# Designing a minibinder for a nucleotidyltransferase substrate binding protein

The target is a nucleotidyltransferase substrate binding protein from Bacteroidota.

Target sequence: MASGKLDLGPLRRSLSALRKVTRMDLEDDVVRDAAVKRFEFTYEMSWKMMRRHLQWAGAQDLDYVPRRELFRLAARASLIDDPTRWFAYHEARNLTSHTYDEVSARKVTALLGAFVKDTATLMRRLKEHHA

Starting binder, 86 residues: MTFREELEDLYERYYDVADEMGDDGDPEEVRELLEEIITRVISRLKELVRAGVSPGSSSVRFLRRNLIALIEEDDDAAALIAAAAQ

This is the structural model for those sequences.
């Protein structure tokens, strides 16, 4: 059994669930709540997979790196194209953790298309390295 | 099979191919599946409009949401939608 094997199953399943809800009526507040929850989970999986990949590639002490620096490292490793979009996803994730209202939920739903696209890119690049 | 079930099957096939695409992928297959999804959604939307279904109905909003989601996710979707709407 290979040590450090990256399991993409949770990210793949989370992205699939998020895609389904983005195609539903986001003006429905129950749908919107589901979209926010699925965004949160997919976001958490995404950065954890970035960290696991970078550790696999030899980076050290990543448990102590701020999230923005993690995204810069992921971009330098060609896992993601633009870390500034991931900064925005991080801000949106923080907003849902500390203040939940319709304004914050709509901020999340407004970025879902770009987030799904960026996460799909990340998943394909991780697969290329770990297939 | 219902329209929504057929549409979901197309999405599953599309994402299976698109997410499996590395350097060896078949971009033409991805494009063909995307075009079929768009055609099915637009055709259904035209049927509902011709039948007098309200733009505010859940069925019309669902179909519009599908097109918007594709535009947000895929750089080519807006042009393909415009072509299919002609």
């Amino acid at each position: 059994m290979a040590s450090g094997k990256l399991d993409l199953g949770p990210l793949r399943r989370s992205l699939s669930a998020l895609r389904k809800v983005t195609r539903m009526d986001l003006e429905d507040d129950v749908v919107r709540d589901a979209a926010v929850k699925r965004f949160e989970f997919t976001y958490e999986m995404s950065w954890k997979m970035m960290r696991r990949h970078l550790q696999w590639a030899g980076a050290q002490d990543l448990d102590y790196v701020p999230r923005r620096e993690l995204f810069r490292l992921a971009a330098r490793a060609s896992l993601i194209d633009d870390p500034t979009r991931w900064f925005a996803y991080h801000e949106a994730r923080n907003l849902t953790s500390h203040t939940y209202d319709e304004v914050s939920a709509r901020k999340v739903t407004a970025l879902l298309g770009a987030f799904v696209k960026d996460t799909a890119t990340l998943m394909r690049r991780l697969k290329e390295h770990h297939a | 099979m219902t329209f929504r079930e057929e549409l979901e099957d197309l999405y599953e096939r599309y994402y299976d191919v698109a997410d499996e695409m590395g350097d060896d992928g078949d971009p033409e297959e991805v494009r063909e599946l995307l075009e079929e999804i768009i055609t099915r959604v637009i055709s259904r939307l035209k049927e509902l409009v011709r039948a007098g279904v309200s733009p505010g109905s859940s069925s019309v909003r669902f179909l519009r949401r599908n097109l918007i989601a594709l535009i947000e996710e895929d750089d080519d979707a807006a042009a393909l939608i415009a072509a299919a709407a002609q």

Every structure and effect described here comes from computed predictions, not from measurement.

## 1. E8L/M21F

In the starting binder, Glu8 on helix 1 forms a salt bridge with target Arg23, and the loop residue Met21 grazes target Arg124. Can you say what E8L/M21F does to the interaction?

It is predicted to loosen it greatly. No reliable binding position emerges. Leucine cannot pair with arginine's charge, a plausible cause, though Phe21 may contribute.

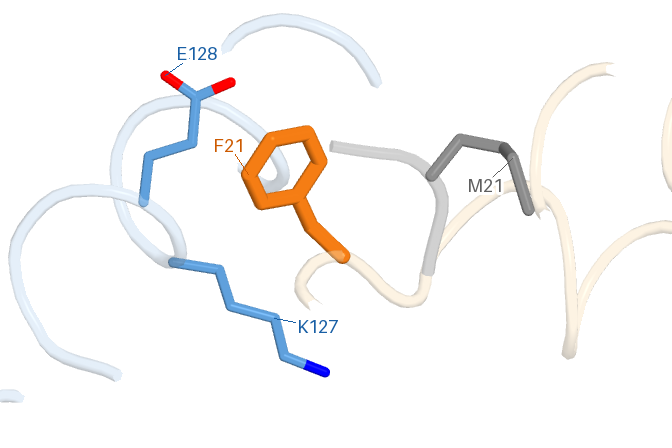
M21F near target Lys127 and Glu128, with the old side chain gray, the new one orange and target residues blue. Throughout, dashed lines are the polar contacts of just the one model drawn; the description keeps to bonds found in a majority of the models.

## 2. N66E/E72S

On binder helix 3, Asn66 lies against target Arg23 and hydrogen-bonds to its backbone, while Glu72 rests on target Gly113. Does N66E/E72S outperform the starting design at binding?

No, it is predicted to underperform badly, and its placement is uncertain. Glutamate lacks asparagine's hydrogen-bond donor and serine has little reach, so either change could be responsible.

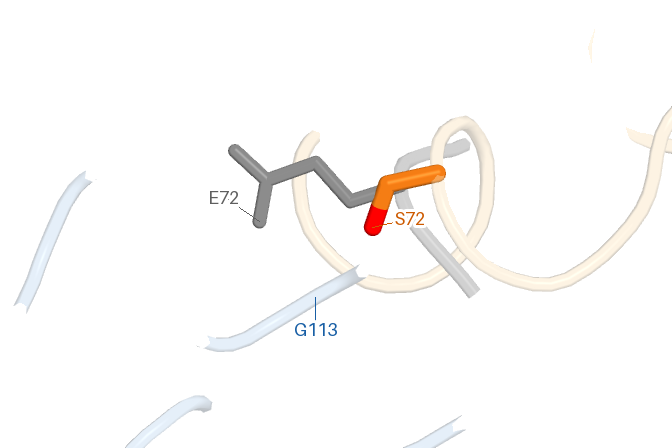
E72S near target Gly113, with the variant laid onto the earlier pose.

## 3. E8R/E73Q

Binder Glu8 pairs with target Arg23, and Glu73 on helix 3 leans on target Val116. Does E8R/E73Q bring about stronger binding?

No, predicted binding weakens. Gln73 keeps Val116 and adds a hydrogen bond to target Thr22, but Arg8 finds no lasting partner, and binder Asn66 loses its backbone bond. Trading a salt bridge for like charges may outweigh the gain.

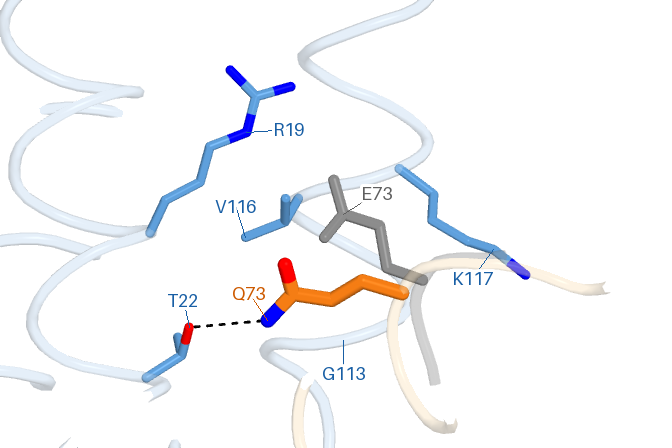
E73Q with target Arg19, Thr22, Gly113, Val116 and Lys117.

## 4. A18Y

Ala18 on binder helix 1 just brushes target Arg124. Would you expect A18Y to help the binder engage?

No, modelled engagement seems unaffected, so the starting design stays. The tyrosine only skims target Arg19, Ala120 and Arg124, while binder Glu72 leaves target Gly113. The ring apparently finds no snug site.

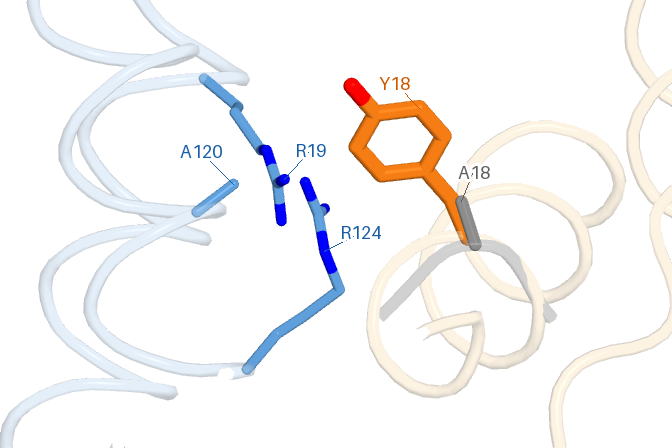
A18Y with target Arg19, Ala120 and Arg124.

## 5. D23T

Asp23, in a binder loop, sits close to the similarly charged target Glu128. What does D23T do to binding?

It strengthens predicted binding, and this becomes the best design so far. Thr23 packs against Glu128, and binder Glu20 settles against target Lys127. A neutral side chain probably relieves repulsion and lets the surfaces meet.

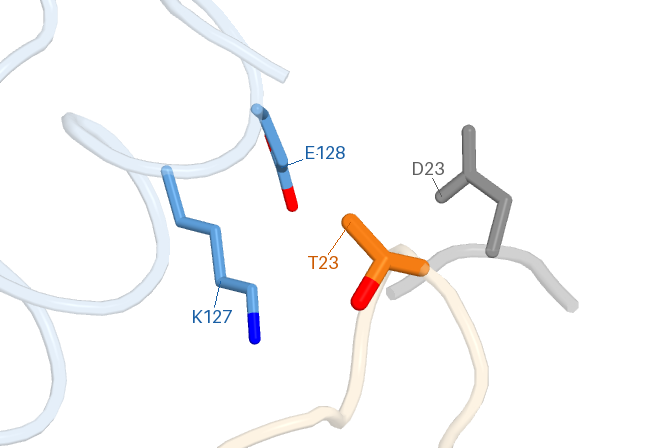
D23T with target Lys127 and Glu128, the old binder laid onto the new pose.

## 6. E8K/D75V

Binder Glu8 bridges to target Arg23, and Asp75 on helix 3 to target Lys117. Is E8K/D75V one to keep or toss?

Toss it; predicted binding worsens sharply, with no dependable docking arrangement. Both changes remove an acid facing a basic target residue, which likely explains the drop.

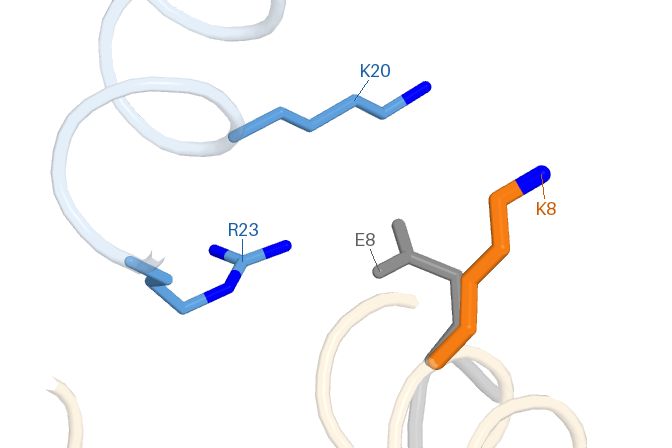
E8K near target Lys20 and Arg23, with the variant laid onto the earlier pose.

## 7. E8K/R61V

Binder Glu8 pairs with target Arg23, and Arg61 on helix 3 pairs with target Asp25. What would you say E8K/R61V does to the interaction?

The modelled interaction becomes much looser, and the binder cannot be placed with confidence. Neither new side chain can make the old salt bridge, though their separate costs are unknown.

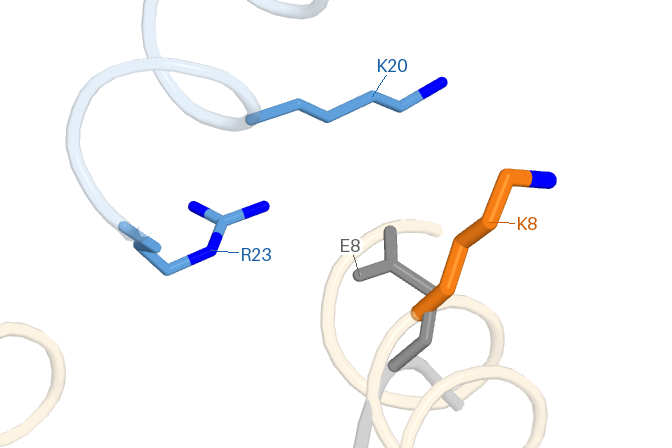
E8K near target Lys20 and Arg23.

## 8. A18S/M21Q

Binder Ala18 grazes target Arg124, and Met21 grazes both Arg124 and target Glu128. Does A18S/M21Q outperform the best design so far?

No, they are predicted to perform alike, and the changes are dropped. Ser18 and Gln21 make the same glancing contacts, suggesting that these rim positions tolerate polar side chains.

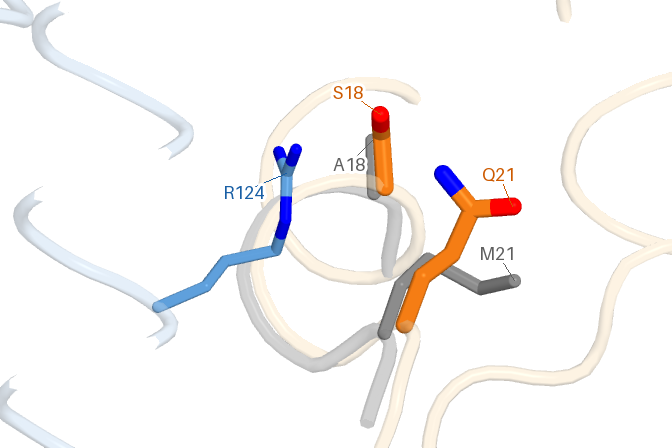
M21Q and A18S with target Arg124.

## 9. E8Q/E20Q

On binder helix 1, Glu8 and Glu20 form salt bridges with target Arg23 and Lys127, respectively. Does E8Q/E20Q bring about stronger binding?

No, computed binding weakens greatly. Gln8 still hydrogen-bonds to Arg23, but Gln20 hardly reaches Lys127. Glutamine preserves glutamate's shape, so charge seems to matter at one or both positions.

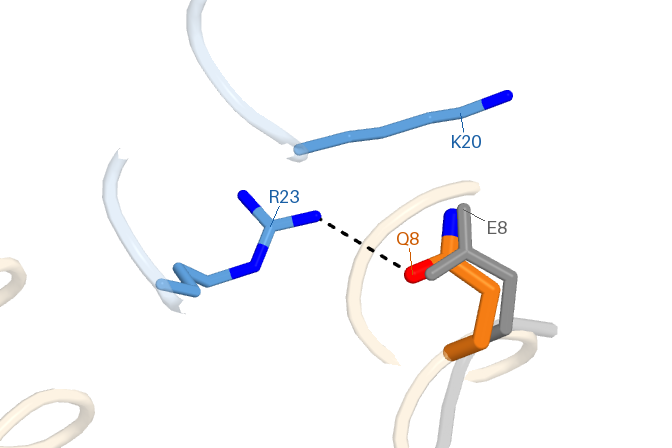
E8Q with target Lys20 and Arg23.

## 10. R65L

Arg65 on binder helix 3 hydrogen-bonds to the backbone of target Thr22 and lies against target Arg23 and Leu26. Would you expect R65L to help engagement?

No, it is expected to hinder it severely, and no trustworthy pose remains. Leucine is hydrophobic but probably lacks the reach and hydrogen-bonding tip this site needs.

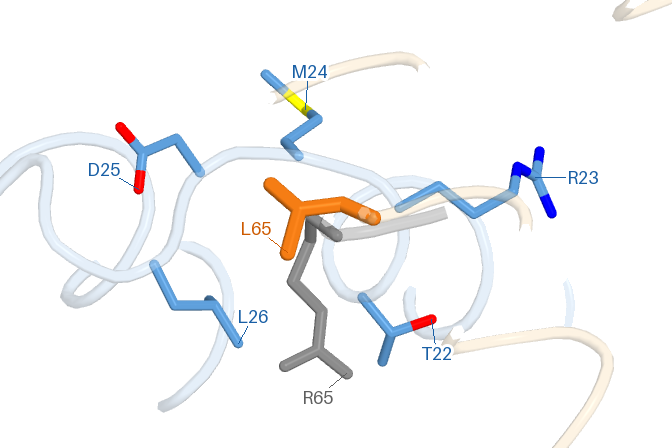
R65L near target residues Thr22 through Leu26.

## 11. D19V/G22R

Asp19 on binder helix 1 bridges to target Arg19 and packs against target Met123, while Gly22 in the loop brushes target Glu128. What does D19V/G22R do to binding?

It weakens predicted binding drastically. The binder docks differently, with Val19 on target Lys48 and Met49, and Arg22 at target Lys5, Asp7 and His130. Losing the salt bridge or the flexible glycine could undermine the original pose.

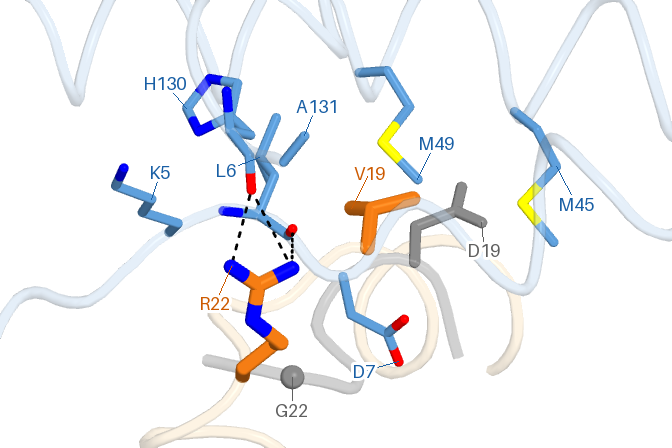
D19V and G22R near target Lys5, Asp7, Met49 and His130, the old binder laid onto the new pose.

## 12. R65T

Binder Arg65 holds the backbone of target Thr22 and rests on target Arg23 and Leu26. Should R65T be kept or tossed?

Tossed; modelled binding is far worse. Thr65 touches target Arg23 and Met24 but misses Thr22 and Leu26, and a new salt bridge from binder Glu73 to target Arg19 does not compensate. Like leucine, threonine appears too short.

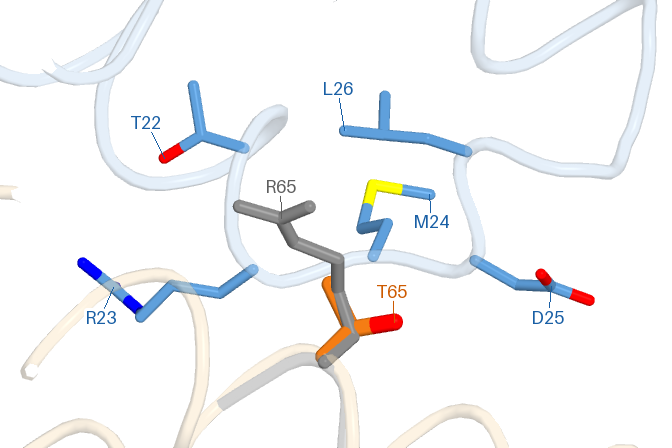
R65T with target residues Thr22 through Leu26.

## 13. E8D/D19S

Binder Glu8 pairs with target Arg23, while binder Asp19 pairs with target Arg19 and contacts target Met123. Can you say what E8D/D19S does to the interaction?

It loosens the predicted interaction greatly. The pose shifts, leaving Asp8 without a stable partner and Ser19 against target Lys48. Both designs that replace Asp19 dock differently, hinting that it helps position the binder, though neither changes it alone.

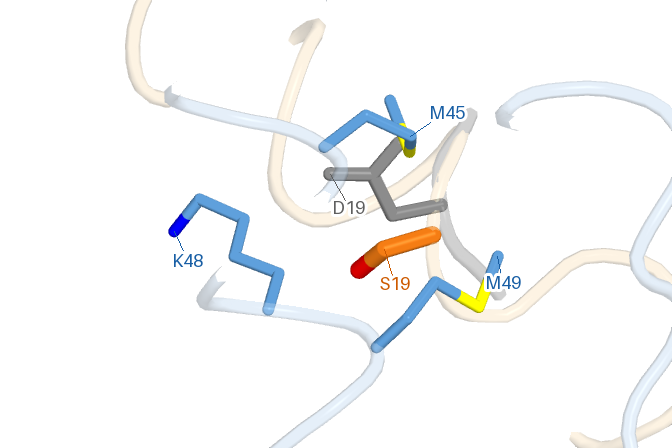
D19S with target Met45, Lys48 and Met49, the old binder laid onto the new pose.

## 14. E8I/A18S

Binder Glu8 bridges to target Arg23, and Ala18 skims target Arg124. Does E8I/A18S outperform the best design so far?

No, it is predicted to underperform. Ile8 makes no lasting contact, while Ser18 still skims Arg124 and binder Met21 moves against it. A18S was tolerated in design 8, so the lost salt bridge is the likelier cause.

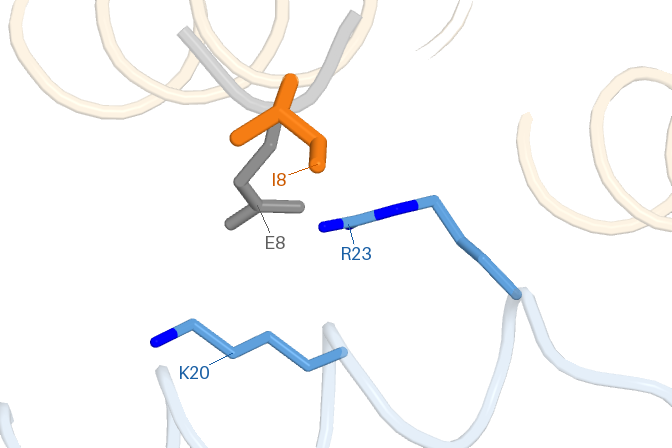
E8I near target Lys20 and Arg23.

## 15. Y15V

Tyr15 on binder helix 1 lies against target Arg19. Does Y15V bring about stronger binding?

No, predicted binding is much weaker. Valine still touches Arg19, but contacts rearrange: binder Thr23, for example, moves from target Glu128 to Lys127. An aromatic ring probably supports arginine's long, flat-tipped side chain better than valine can.

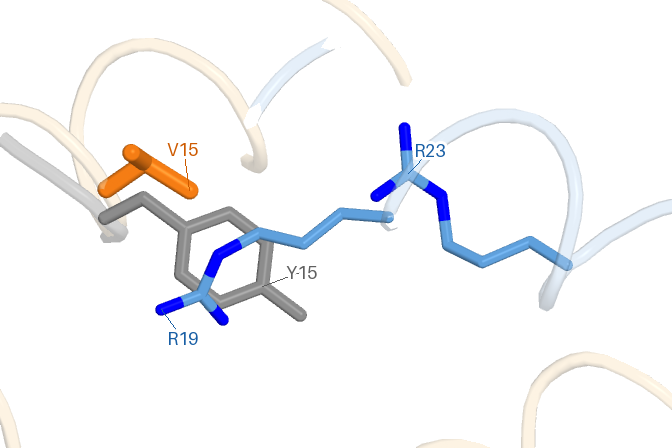
Y15V with target Arg19 and Arg23.

## 16. M21L/F62T

Binder Met21 brushes target Arg124 and Glu128, and Phe62 on helix 3 brushes target Arg23. Would you expect M21L/F62T to help engagement?

Yes, it is predicted to help, and both changes join D23T in the best design so far. Leu21 keeps the same light contacts, and Thr62 grazes target Arg23, Met24 and Asp25. Such faint contacts do not explain the gain or reveal which change provides it.

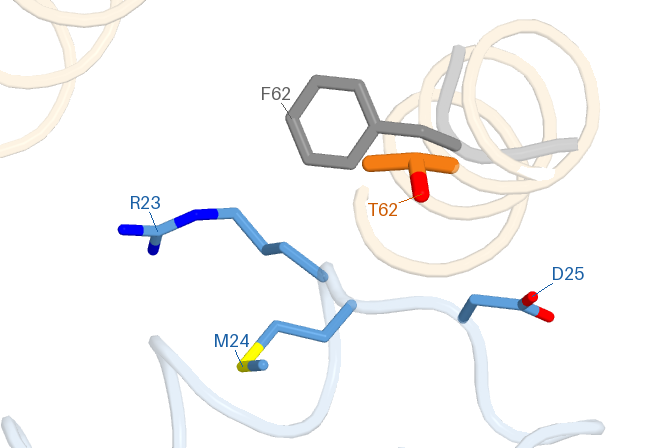
F62T with target Arg23, Met24 and Asp25.

## 17. Y11F/E73Y

Tyr11 on binder helix 1 packs against target Arg23, and binder Glu73 against target Val116. What does Y11F/E73Y do to binding?

It greatly weakens computed binding. Phe11 stays on Arg23, but binder Asn66 no longer packs there. Tyr73 leaves Val116 and merely skims target Arg19, Lys117, Ala120 and Arg124. The missing hydroxyl at 11 or the added bulk and lost charge at 73 could be to blame.

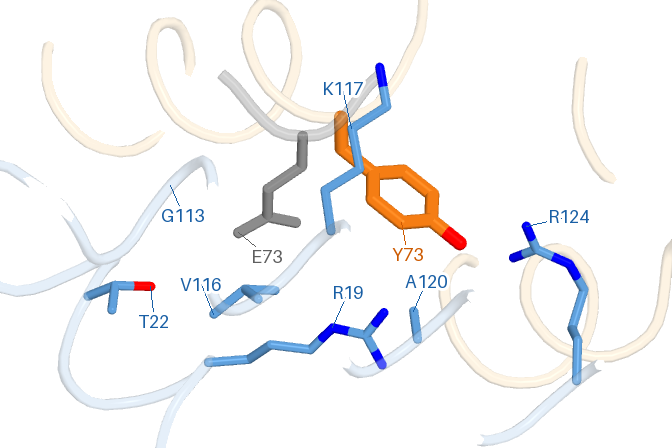
E73Y with target Arg19, Val116, Lys117, Ala120 and Arg124.

## 18. E72Q/D74E

On binder helix 3, Glu72 rests on target Gly113, while Asp74 has no consistent target contact. Is E72Q/D74E one to keep or toss?

Keep it; predicted binding improves. Gln72 only grazes target Lys117 and Glu74 stays free, so the benefit seems indirect. Binder Asp76 now bridges to Lys117, Thr62 packs against target Met24, and Arg65 bonds to Met24's backbone. Some packing is lost, including binder Glu73 on target Val116, but the helix may sit better overall.

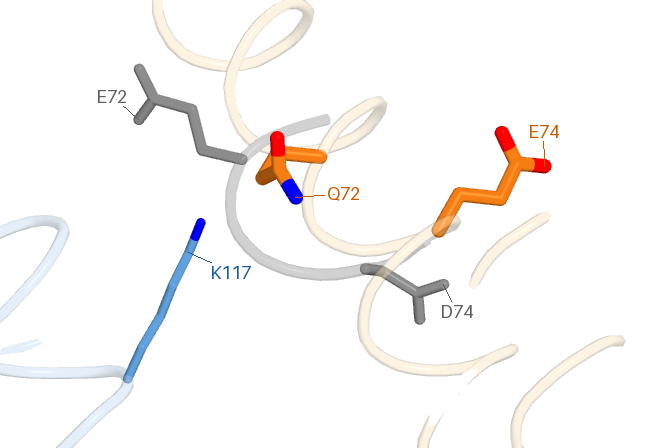
E72Q and D74E near target Lys117, the old binder laid onto the new pose.

## What this target wants from a binder

The best design overall is design 18, carrying M21L/D23T/F62T/E72Q/D74E. It is predicted to bind far better than the start, with a confidently modelled interface.

Final sequence: MTFREELEDLYERYYDVADELGTDGDPEEVRELLEEIITRVISRLKELVRAGVSPGSSSVRTLRRNLIALIQEEDDAAALIAAAAQ

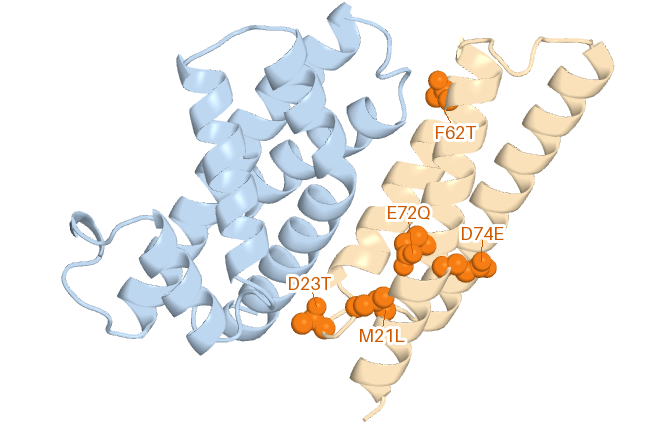
The final complex, with the target pale blue, the binder pale orange and the changed side chains as orange spheres.

On binder helix 1, the predictions favor acids facing the target's basic residues: Glu8 for Arg23, Asp19 for Arg19 and Glu20 for Lys127. Every design replacing one of these fares worse, though always alongside a second change. Binder Tyr11 and Tyr15 supply aromatic packing against target Arg23 and Arg19, respectively.

On helix 3, they favor the long, hydrogen-bonding Arg65, which reaches the backbone of target Thr22 and Met24. Around it, binder Asn66 bonds to target Arg23's backbone, Ser58 and Arg61 engage target Asp25, and the small Thr62 fits against target Met24. Farther along, binder Asp76 pairs with target Lys117, and Leu80 rests on target Arg124.

Binder positions 18 and 21 appear more forgiving, and position 23 does better with neutral threonine. The predictions argue against placing an acid beside target Glu128, shortening binder Arg65, shrinking Tyr15, or giving up the salt bridges of helix 1.